The binder, an antibody Fv, covered a patch of a DUF2007 domain-containing protein from Bacteroidota where strands meet helices. This surface offered nonpolar side chains mixed with lysines, arginines and glutamates, with a loop at one edge.

Target sequence: MAADELIHIYSGSFLNAQFVANVLDENNIKCMVKDDYQNSIIAGWVSPGSENSVRVFVAKKDVEAAKEVIKNARD

Starting binder: VH: QVQLQESGPGLVKPSETLSLTCTVSGFSISGSFLSWIRQPPGKGLEWIGYIDGGGYSDFHSPLKSRVTISVDTSKNQFSLKLSSVTAADTAVYYCAKDDERLRNEFFLTIWLAYWGQGTLVTVSS VL: DIQMTQSPSSLSASVGDRVTITCRASENILDLLAWYQQKQGKAPKLLLYAADKLADGVPSRFSGSGSGTDYTLTISSLQPEDFATYFCQHTFYAPYTFGQGTKLEIK

This is the structural model for those sequences.
């Protein structure tokens, strides 16, 4: 990372987080995905990540580009 | 009806920890972005930090080493702790909630539509 | 961190006037800007979000415009109840800083 800081740019469902990560990857923007759902599935069922269970982070230097490509991908 | 109410001591001694609780109703904490904002008397608004319903938090950079925000979903509460306070920490403290209907679907937006009434905390010997 | 600078710091205007308040961000915030109204002794109230969208219950005399780093709040015909302090805030990345405020006094 050129900058030392990771910036929280998304919280939401697993499927929406995968869309975000895929868009970033397609645009050569590295991201980190943190998924709390995996910590809960040992019991066989948990309320799936419909509410802020998956988070996406990018380097601070990439925040503008990340939000622009995500915005353009939904427009 | 979304409601937020701050509570905690109005007077805190220097070097001690300021501790506030926001009691909430009318919404699910787990789906919310919850924030603390303060306003020194006669001055502007200062964003302190936020927490999402899953416990991820981030803070105003100068305060980051002294501040903790936490949630307790079983009590419908979220809390602010600010350690090692000085007179500069005297302010009205607000808790606030975003409006999830206004969010961007694919990147974080926090539009603070709901605010508590605020509580004054004075740091004095 | 992104700094938000409001102009003017204060102004006086008459009922019926058109009032403009500006907010400048130190970097592009991609329209991720809110405006708040705060009456003395009360909590702030969300007026506008995403630069130009009205929050629920906000009168249509309030409007927002701008892009990039420069944003404007306009009150098209000032009413007595609009006497307040106005703040902008960005939500581009944390910290989500506020402008220093613009105090609007009615003559």

All structures and binding effects described here were predicted, and none was measured. Numbering runs sequentially along each chain, with no antibody scheme. Binder residues are marked heavy or light, and all others belong to the target.

At the start, CDR-H1 and CDR-H2 lay mainly over the target's strands, around His8, Ser11 and Arg55. CDR-H3 spanned both parts of the site: heavy Phe106 and heavy Phe107 rested on the helices, while heavy Leu108 paired its backbone with that of Ile9. The light chain chiefly covered the helical stretch from Lys60 to Glu68. Each trial was compared with the baseline, meaning the best design up to that point.

## Trial 1: heavy R103I

Heavy Arg103, in CDR-H3, only grazed target Asn52. Replacing it with isoleucine had no appreciable effect on predicted binding. The isoleucine found no lasting partner, while light Leu30 picked up Glu64 and light Tyr93 let go of Val63. The arginine had probably contributed little in this pose, and the baseline stood.

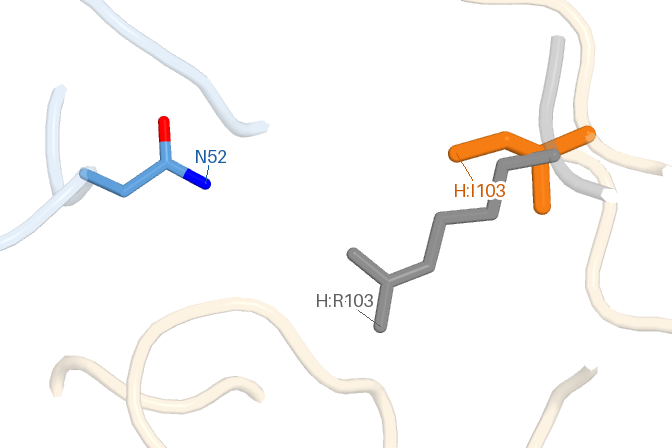
Heavy R103I is shown near target Asn52, with the old side chain in gray, the new one in orange and the target in blue. Each close-up shows one of several predicted models, with close polar atoms joined by dashes; the description keeps to bonds found in a majority of the models.

## Trial 2: heavy F106Y

This replacement added a hydroxyl to heavy Phe106, whose ring lay against Asn16, Phe19, Val20 and Arg74. Per the model, it probably did not alter affinity for the target. Tyrosine kept the same neighbours, suggesting that the ring did the work and the hydroxyl was merely tolerated. Phenylalanine stayed.

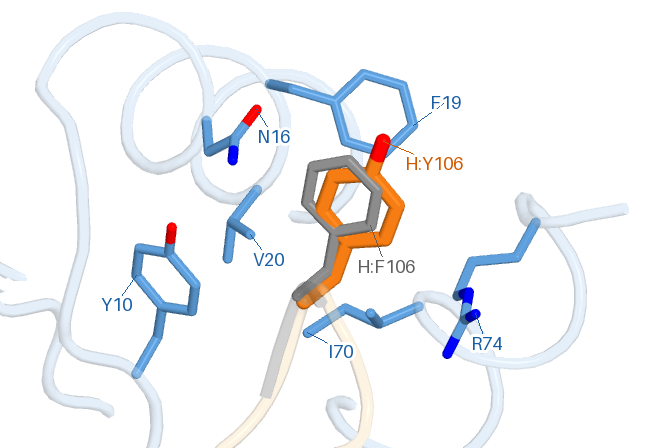
Heavy F106Y is shown among target Asn16, Phe19, Val20 and Arg74.

## Trial 3: heavy S30G

Heavy Ser30, in CDR-H1, made a glancing contact with Asn52 in the target's loop. The binder with glycine there was predicted to match the baseline. Its backbone formed a hydrogen bond to Asn52, but such a bond at the rim may do little more than replace one to water. The replacement was not kept.

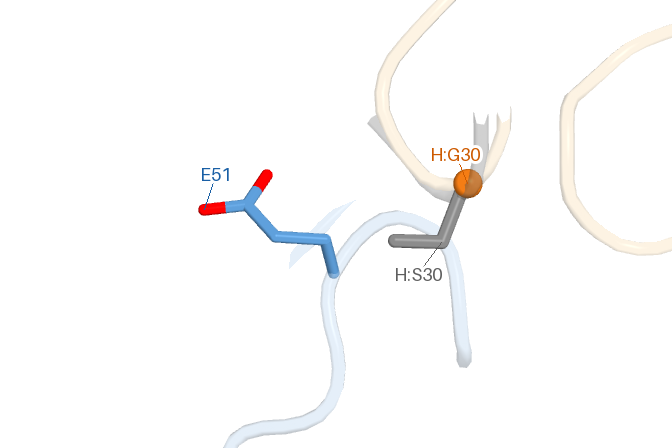
Heavy S30G is shown beside target Glu51.

## Trial 4: heavy G31N

The adjacent heavy Gly31 brushed Glu51 and Asn52. Putting asparagine there left modelled binding about the same. The new side chain leaned on Glu51, a contact presumably too peripheral to matter, and glycine remained.

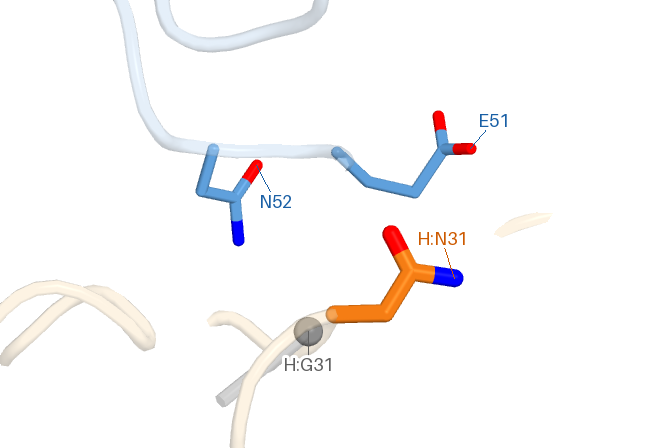
Heavy G31N is shown with target Glu51 and Asn52.

## Trial 5: light F92R

Light Phe92, in CDR-L3, sat against Val63, Glu64 and Lys67 and made a backbone hydrogen bond to Lys67. According to the model, arginine in its place probably lowered affinity. No reliable pose emerged, so its contacts could not be read. One plausible reason is that a flexible, charged side chain covers the valine and the lysine's hydrocarbon stem less well than a ring does. The baseline was retained.

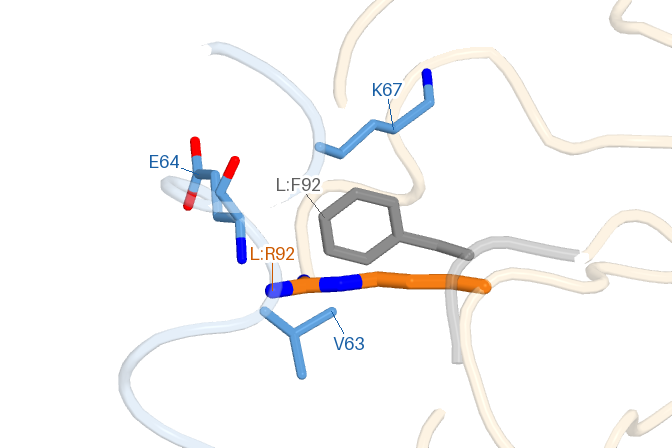
Light F92R is shown with target Val63, Glu64 and Lys67.

## Trial 6: heavy S30T

Heavy Ser30, with its faint contact to Asn52, was next given a methyl group. The threonine variant came out level with the baseline in predicted binding and was set aside. Like glycine, it made a backbone hydrogen bond to Asn52, so neither that bond nor a small change in size seemed important here.

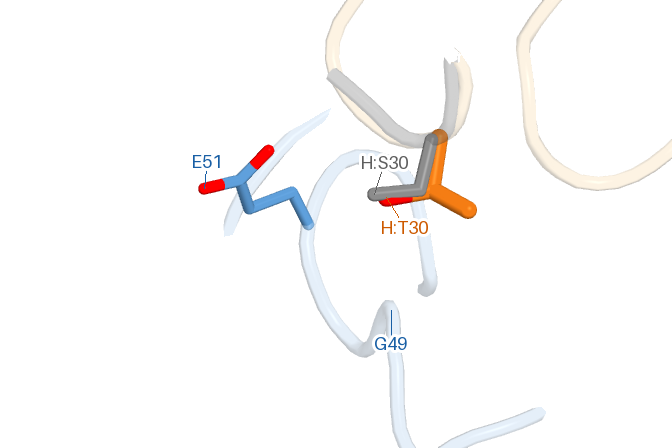
Heavy S30T is shown near target Gly49 and Glu51.

## Trial 7: heavy N104D

Heavy Asn104, in CDR-H3, had no persistent contact with the target. Replacing it with aspartate improved predicted binding. The carboxylate formed a salt bridge with Arg74, and since the two side chains are nearly the same shape, the added charge was the likely cause.

The surrounding interface also shifted. Heavy Arg103 and the backbone of heavy Gly31 gained hydrogen bonds to Asn52, and the backbone of heavy Glu105 gained one to Tyr10. Hydrogen bonds from heavy Asp52 to Ser11 and from the heavy Gly54 backbone to Arg55 were lost. Heavy N104D entered the baseline.

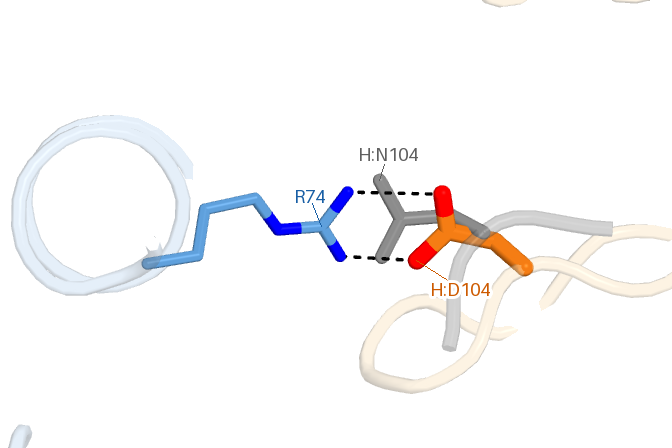
Heavy N104D is shown with target Arg74.

## Trial 8: heavy F107L

In the new baseline, heavy Phe107 lay on a target helix, against Lys67, Ile70 and Lys71. Per the model, exchanging it for leucine probably boosted affinity. Leucine held the same partners, and light Leu30 gained a backbone hydrogen bond to Lys71. A smaller but still nonpolar side chain may have fitted better between the isoleucine and the lysine stems, letting the light chain settle closer. The replacement was carried forward alongside heavy N104D.

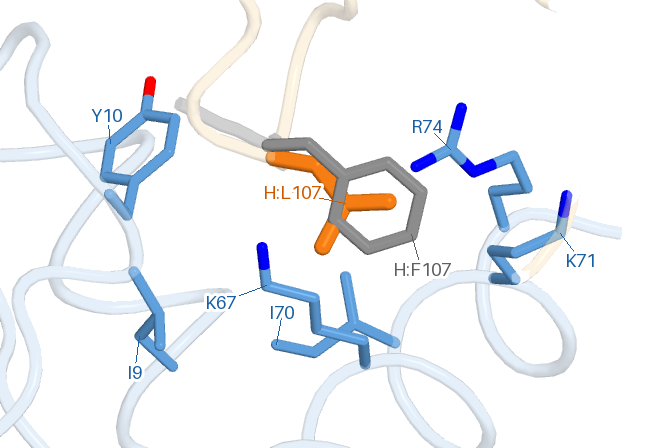
Heavy F107L is shown with target residues including Lys67, Ile70 and Lys71.

## Trial 9: heavy G54F

Heavy Gly54, in CDR-H2, just reached Asp36 and Arg55. The binder with phenylalanine there roughly equalled the baseline in computed binding. The ring settled against Asn52 and Ser53, and light Asp31 formed a salt bridge with Lys71. The added contacts brought no clear benefit, perhaps because the ring met only polar partners, and glycine was kept.

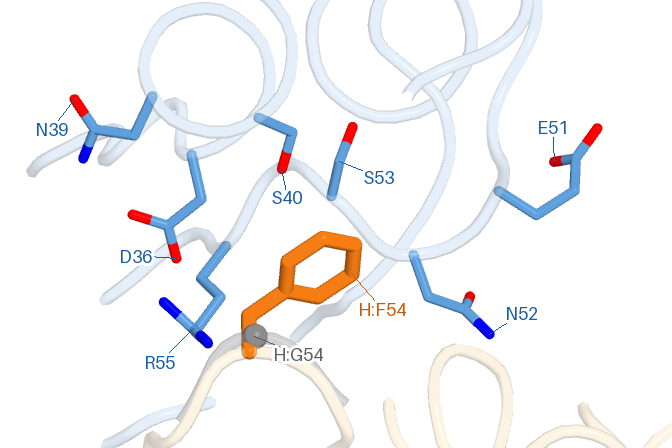
Heavy G54F is shown near target Asp36, Asn52, Ser53 and Arg55.

## Trial 10: heavy F33S

Heavy Phe33, in CDR-H1, covered Ser11 on a target strand. Cutting it back to serine weakened predicted binding. The serine made no stable contact and was probably too short to fill the space the ring had left. The replacement was dropped.

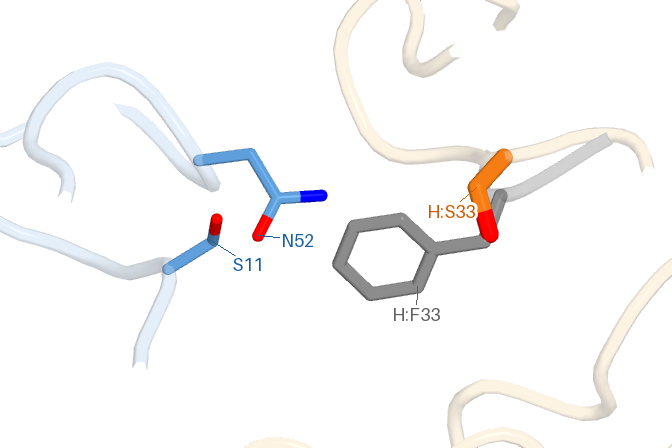
Heavy F33S is shown with target Ser11 and Asn52.

## Trial 11: heavy L107T

Heavy Leu107, nestled among Lys67, Ile70 and Lys71, was replaced with threonine. The model indicated a large fall in affinity. Threonine reached only Ile70, and light Leu30 lost its backbone bond to Lys71, although heavy Asp52 regained its bond to Ser11. A short, partly polar side chain that branches near the backbone apparently could not cover the lysine stems. Leucine stayed.

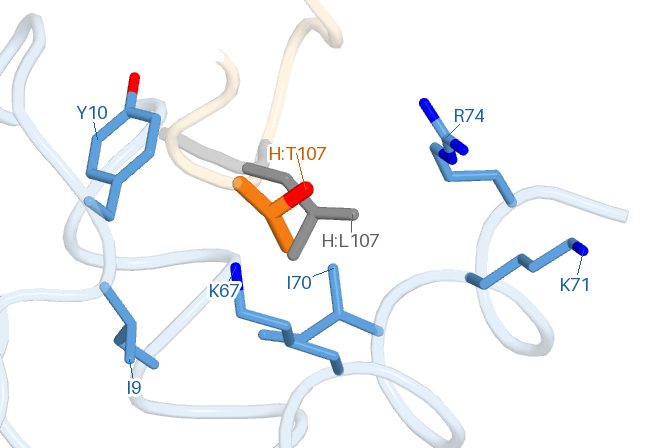
Heavy L107T is shown against target Lys67, Ile70 and Lys71.

## Trial 12: heavy L107Q

The same heavy Leu107, touching Ile70 and both lysines, was then changed to glutamine. This binder was predicted to underperform the baseline and was also discarded. Glutamine lay along Lys67 and hydrogen-bonded to it, but gave up Ile70 and Lys71. Light Leu30 traded Glu68 for Glu64 and lost its bond to Lys71, while the CDR-H2 hydrogen bonds to Ser11 and Arg55 returned. The polar gains seemingly could not repay the lost nonpolar packing.

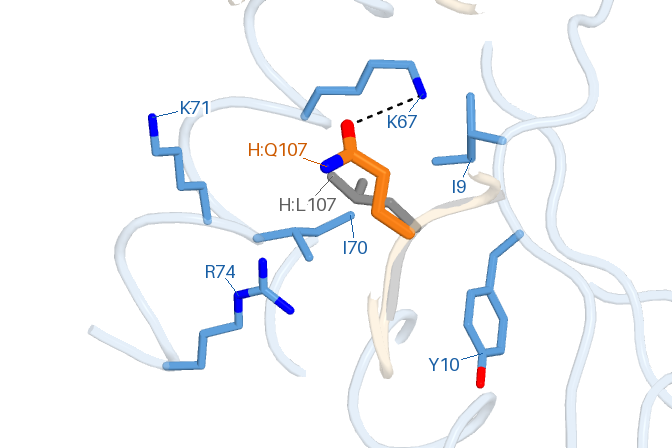
Heavy L107Q is shown beside target Lys67, Ile70 and Lys71.

## Trial 13: heavy F106I

Heavy Phe106 still rested on Asn16, Phe19, Val20 and Arg74. Replacing it with isoleucine greatly weakened modelled binding. Isoleucine lost Asn16, picked up Ile70 and kept the rest, a modest exchange that hardly explains so large a drop. Since tyrosine had been tolerated, the site probably needed a flat aromatic face next to Phe19 and Arg74. The baseline kept its ring.

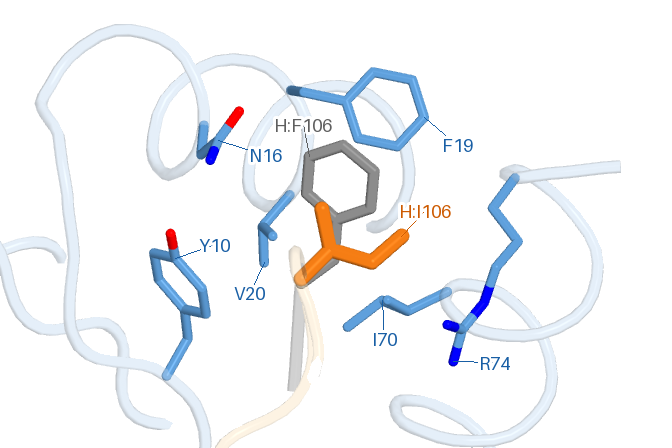
Heavy F106I is shown among target Asn16, Phe19, Val20, Ile70 and Arg74.

## Trial 14: heavy D52G

Heavy Asp52, in CDR-H2, formed a salt bridge with Arg55. By the model's estimate, reducing it to glycine probably left affinity unchanged. Glycine held no regular contact, while light Asp31 gained a salt bridge to Lys71. Either the original pair was worth little or the new one offset its loss. Aspartate was retained.

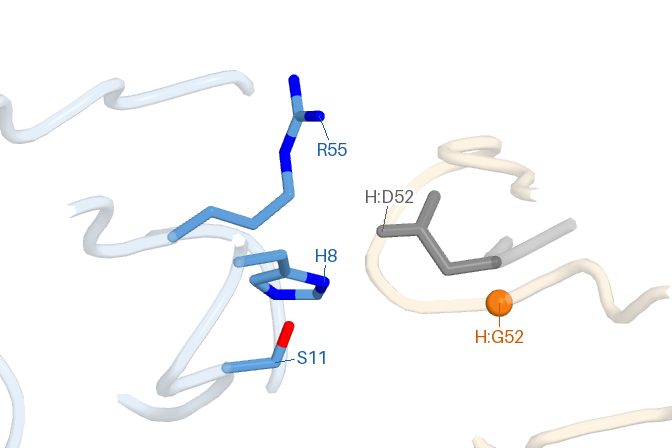
Heavy D52G is shown with target His8, Ser11 and Arg55.

## Trial 15: light T91I

Light Thr91, in CDR-L3, made only marginal contact with Lys67. The binder with isoleucine there was predicted to outbind the baseline. Isoleucine touched Lys67 just as lightly, and light Tyr93 lost its contact with Ile7, so the contacts did not explain the gain. Better packing within the antibody is one untested possibility. Light T91I joined the baseline.

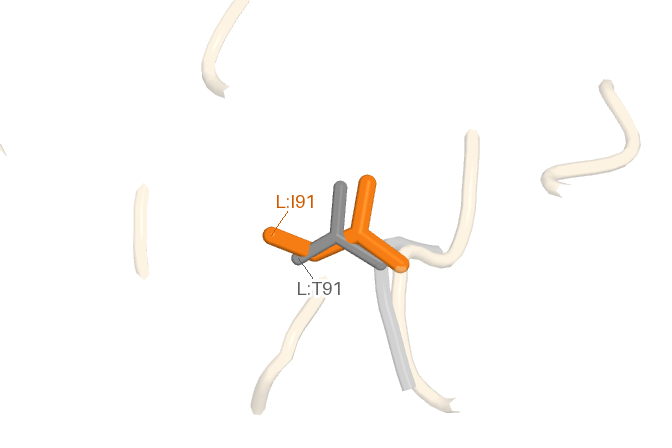
Light T91I is shown with no target residue close enough to be drawn.

## Trial 16: heavy G31N

Asparagine was tried again at heavy Gly31, whose backbone now hydrogen-bonded to Asn52. The replacement made no clear difference to predicted binding. That bond disappeared and the asparagine only skimmed Glu51 and Asn52, again suggesting that this edge contributed little. The baseline did not change.

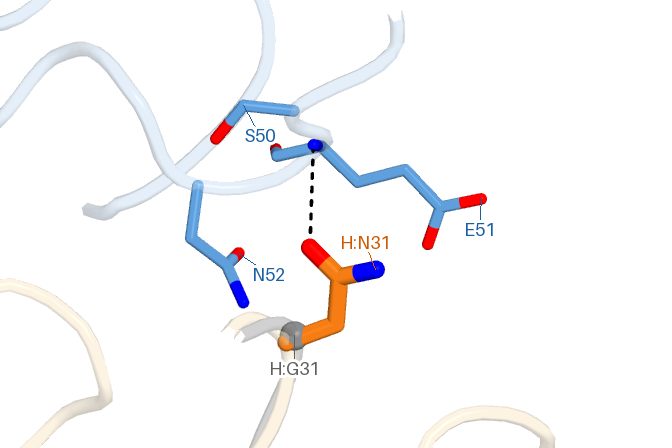
Heavy G31N is shown near target Ser50, Glu51 and Asn52.

## The best design

The best design combined heavy N104D + heavy F107L + light T91I and was predicted to bind far better than the starting antibody.

Final binder: VH: QVQLQESGPGLVKPSETLSLTCTVSGFSISGSFLSWIRQPPGKGLEWIGYIDGGGYSDFHSPLKSRVTISVDTSKNQFSLKLSSVTAADTAVYYCAKDDERLRDEFLLTIWLAYWGQGTLVTVSS VL: DIQMTQSPSSLSASVGDRVTITCRASENILDLLAWYQQKQGKAPKLLLYAADKLADGVPSRFSGSGSGTDYTLTISSLQPEDFATYFCQHIFYAPYTFGQGTKLEIK

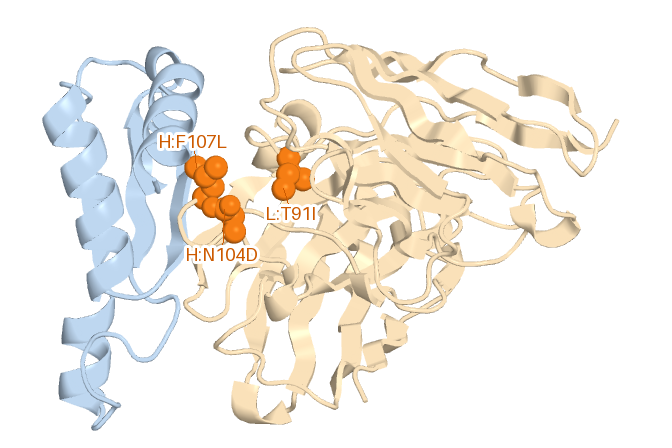
The whole final complex is shown with the target in pale blue, the binder in pale orange and the side chains that differ from the start as orange spheres.

## What this target wants

The predictions favored a CDR-H3 fitted closely to the target's helices. That meant an aromatic ring at heavy 106 against Phe19, Val20 and Arg74, a nonpolar side chain at heavy 107 spanning Lys67, Ile70 and Lys71, and an aspartate at heavy 104 facing Arg74. Leucine was the best residue tried at heavy 107.

Around that core, they favored keeping phenylalanine at heavy 33 and light 92, and placing isoleucine at light 91. Heavy Tyr50, heavy Tyr56 and heavy Leu108 held the strands in both the starting and final designs, but were never varied. Replacements at heavy 30, 31, 52, 54 and 103 made little difference, even when they added contacts.

The predictions argued against polar side chains at heavy 107 and against giving up the rings at heavy 33, heavy 106 or light 92. The steepest predicted losses came from putting side chains that branch close to the backbone at heavy 106 or heavy 107.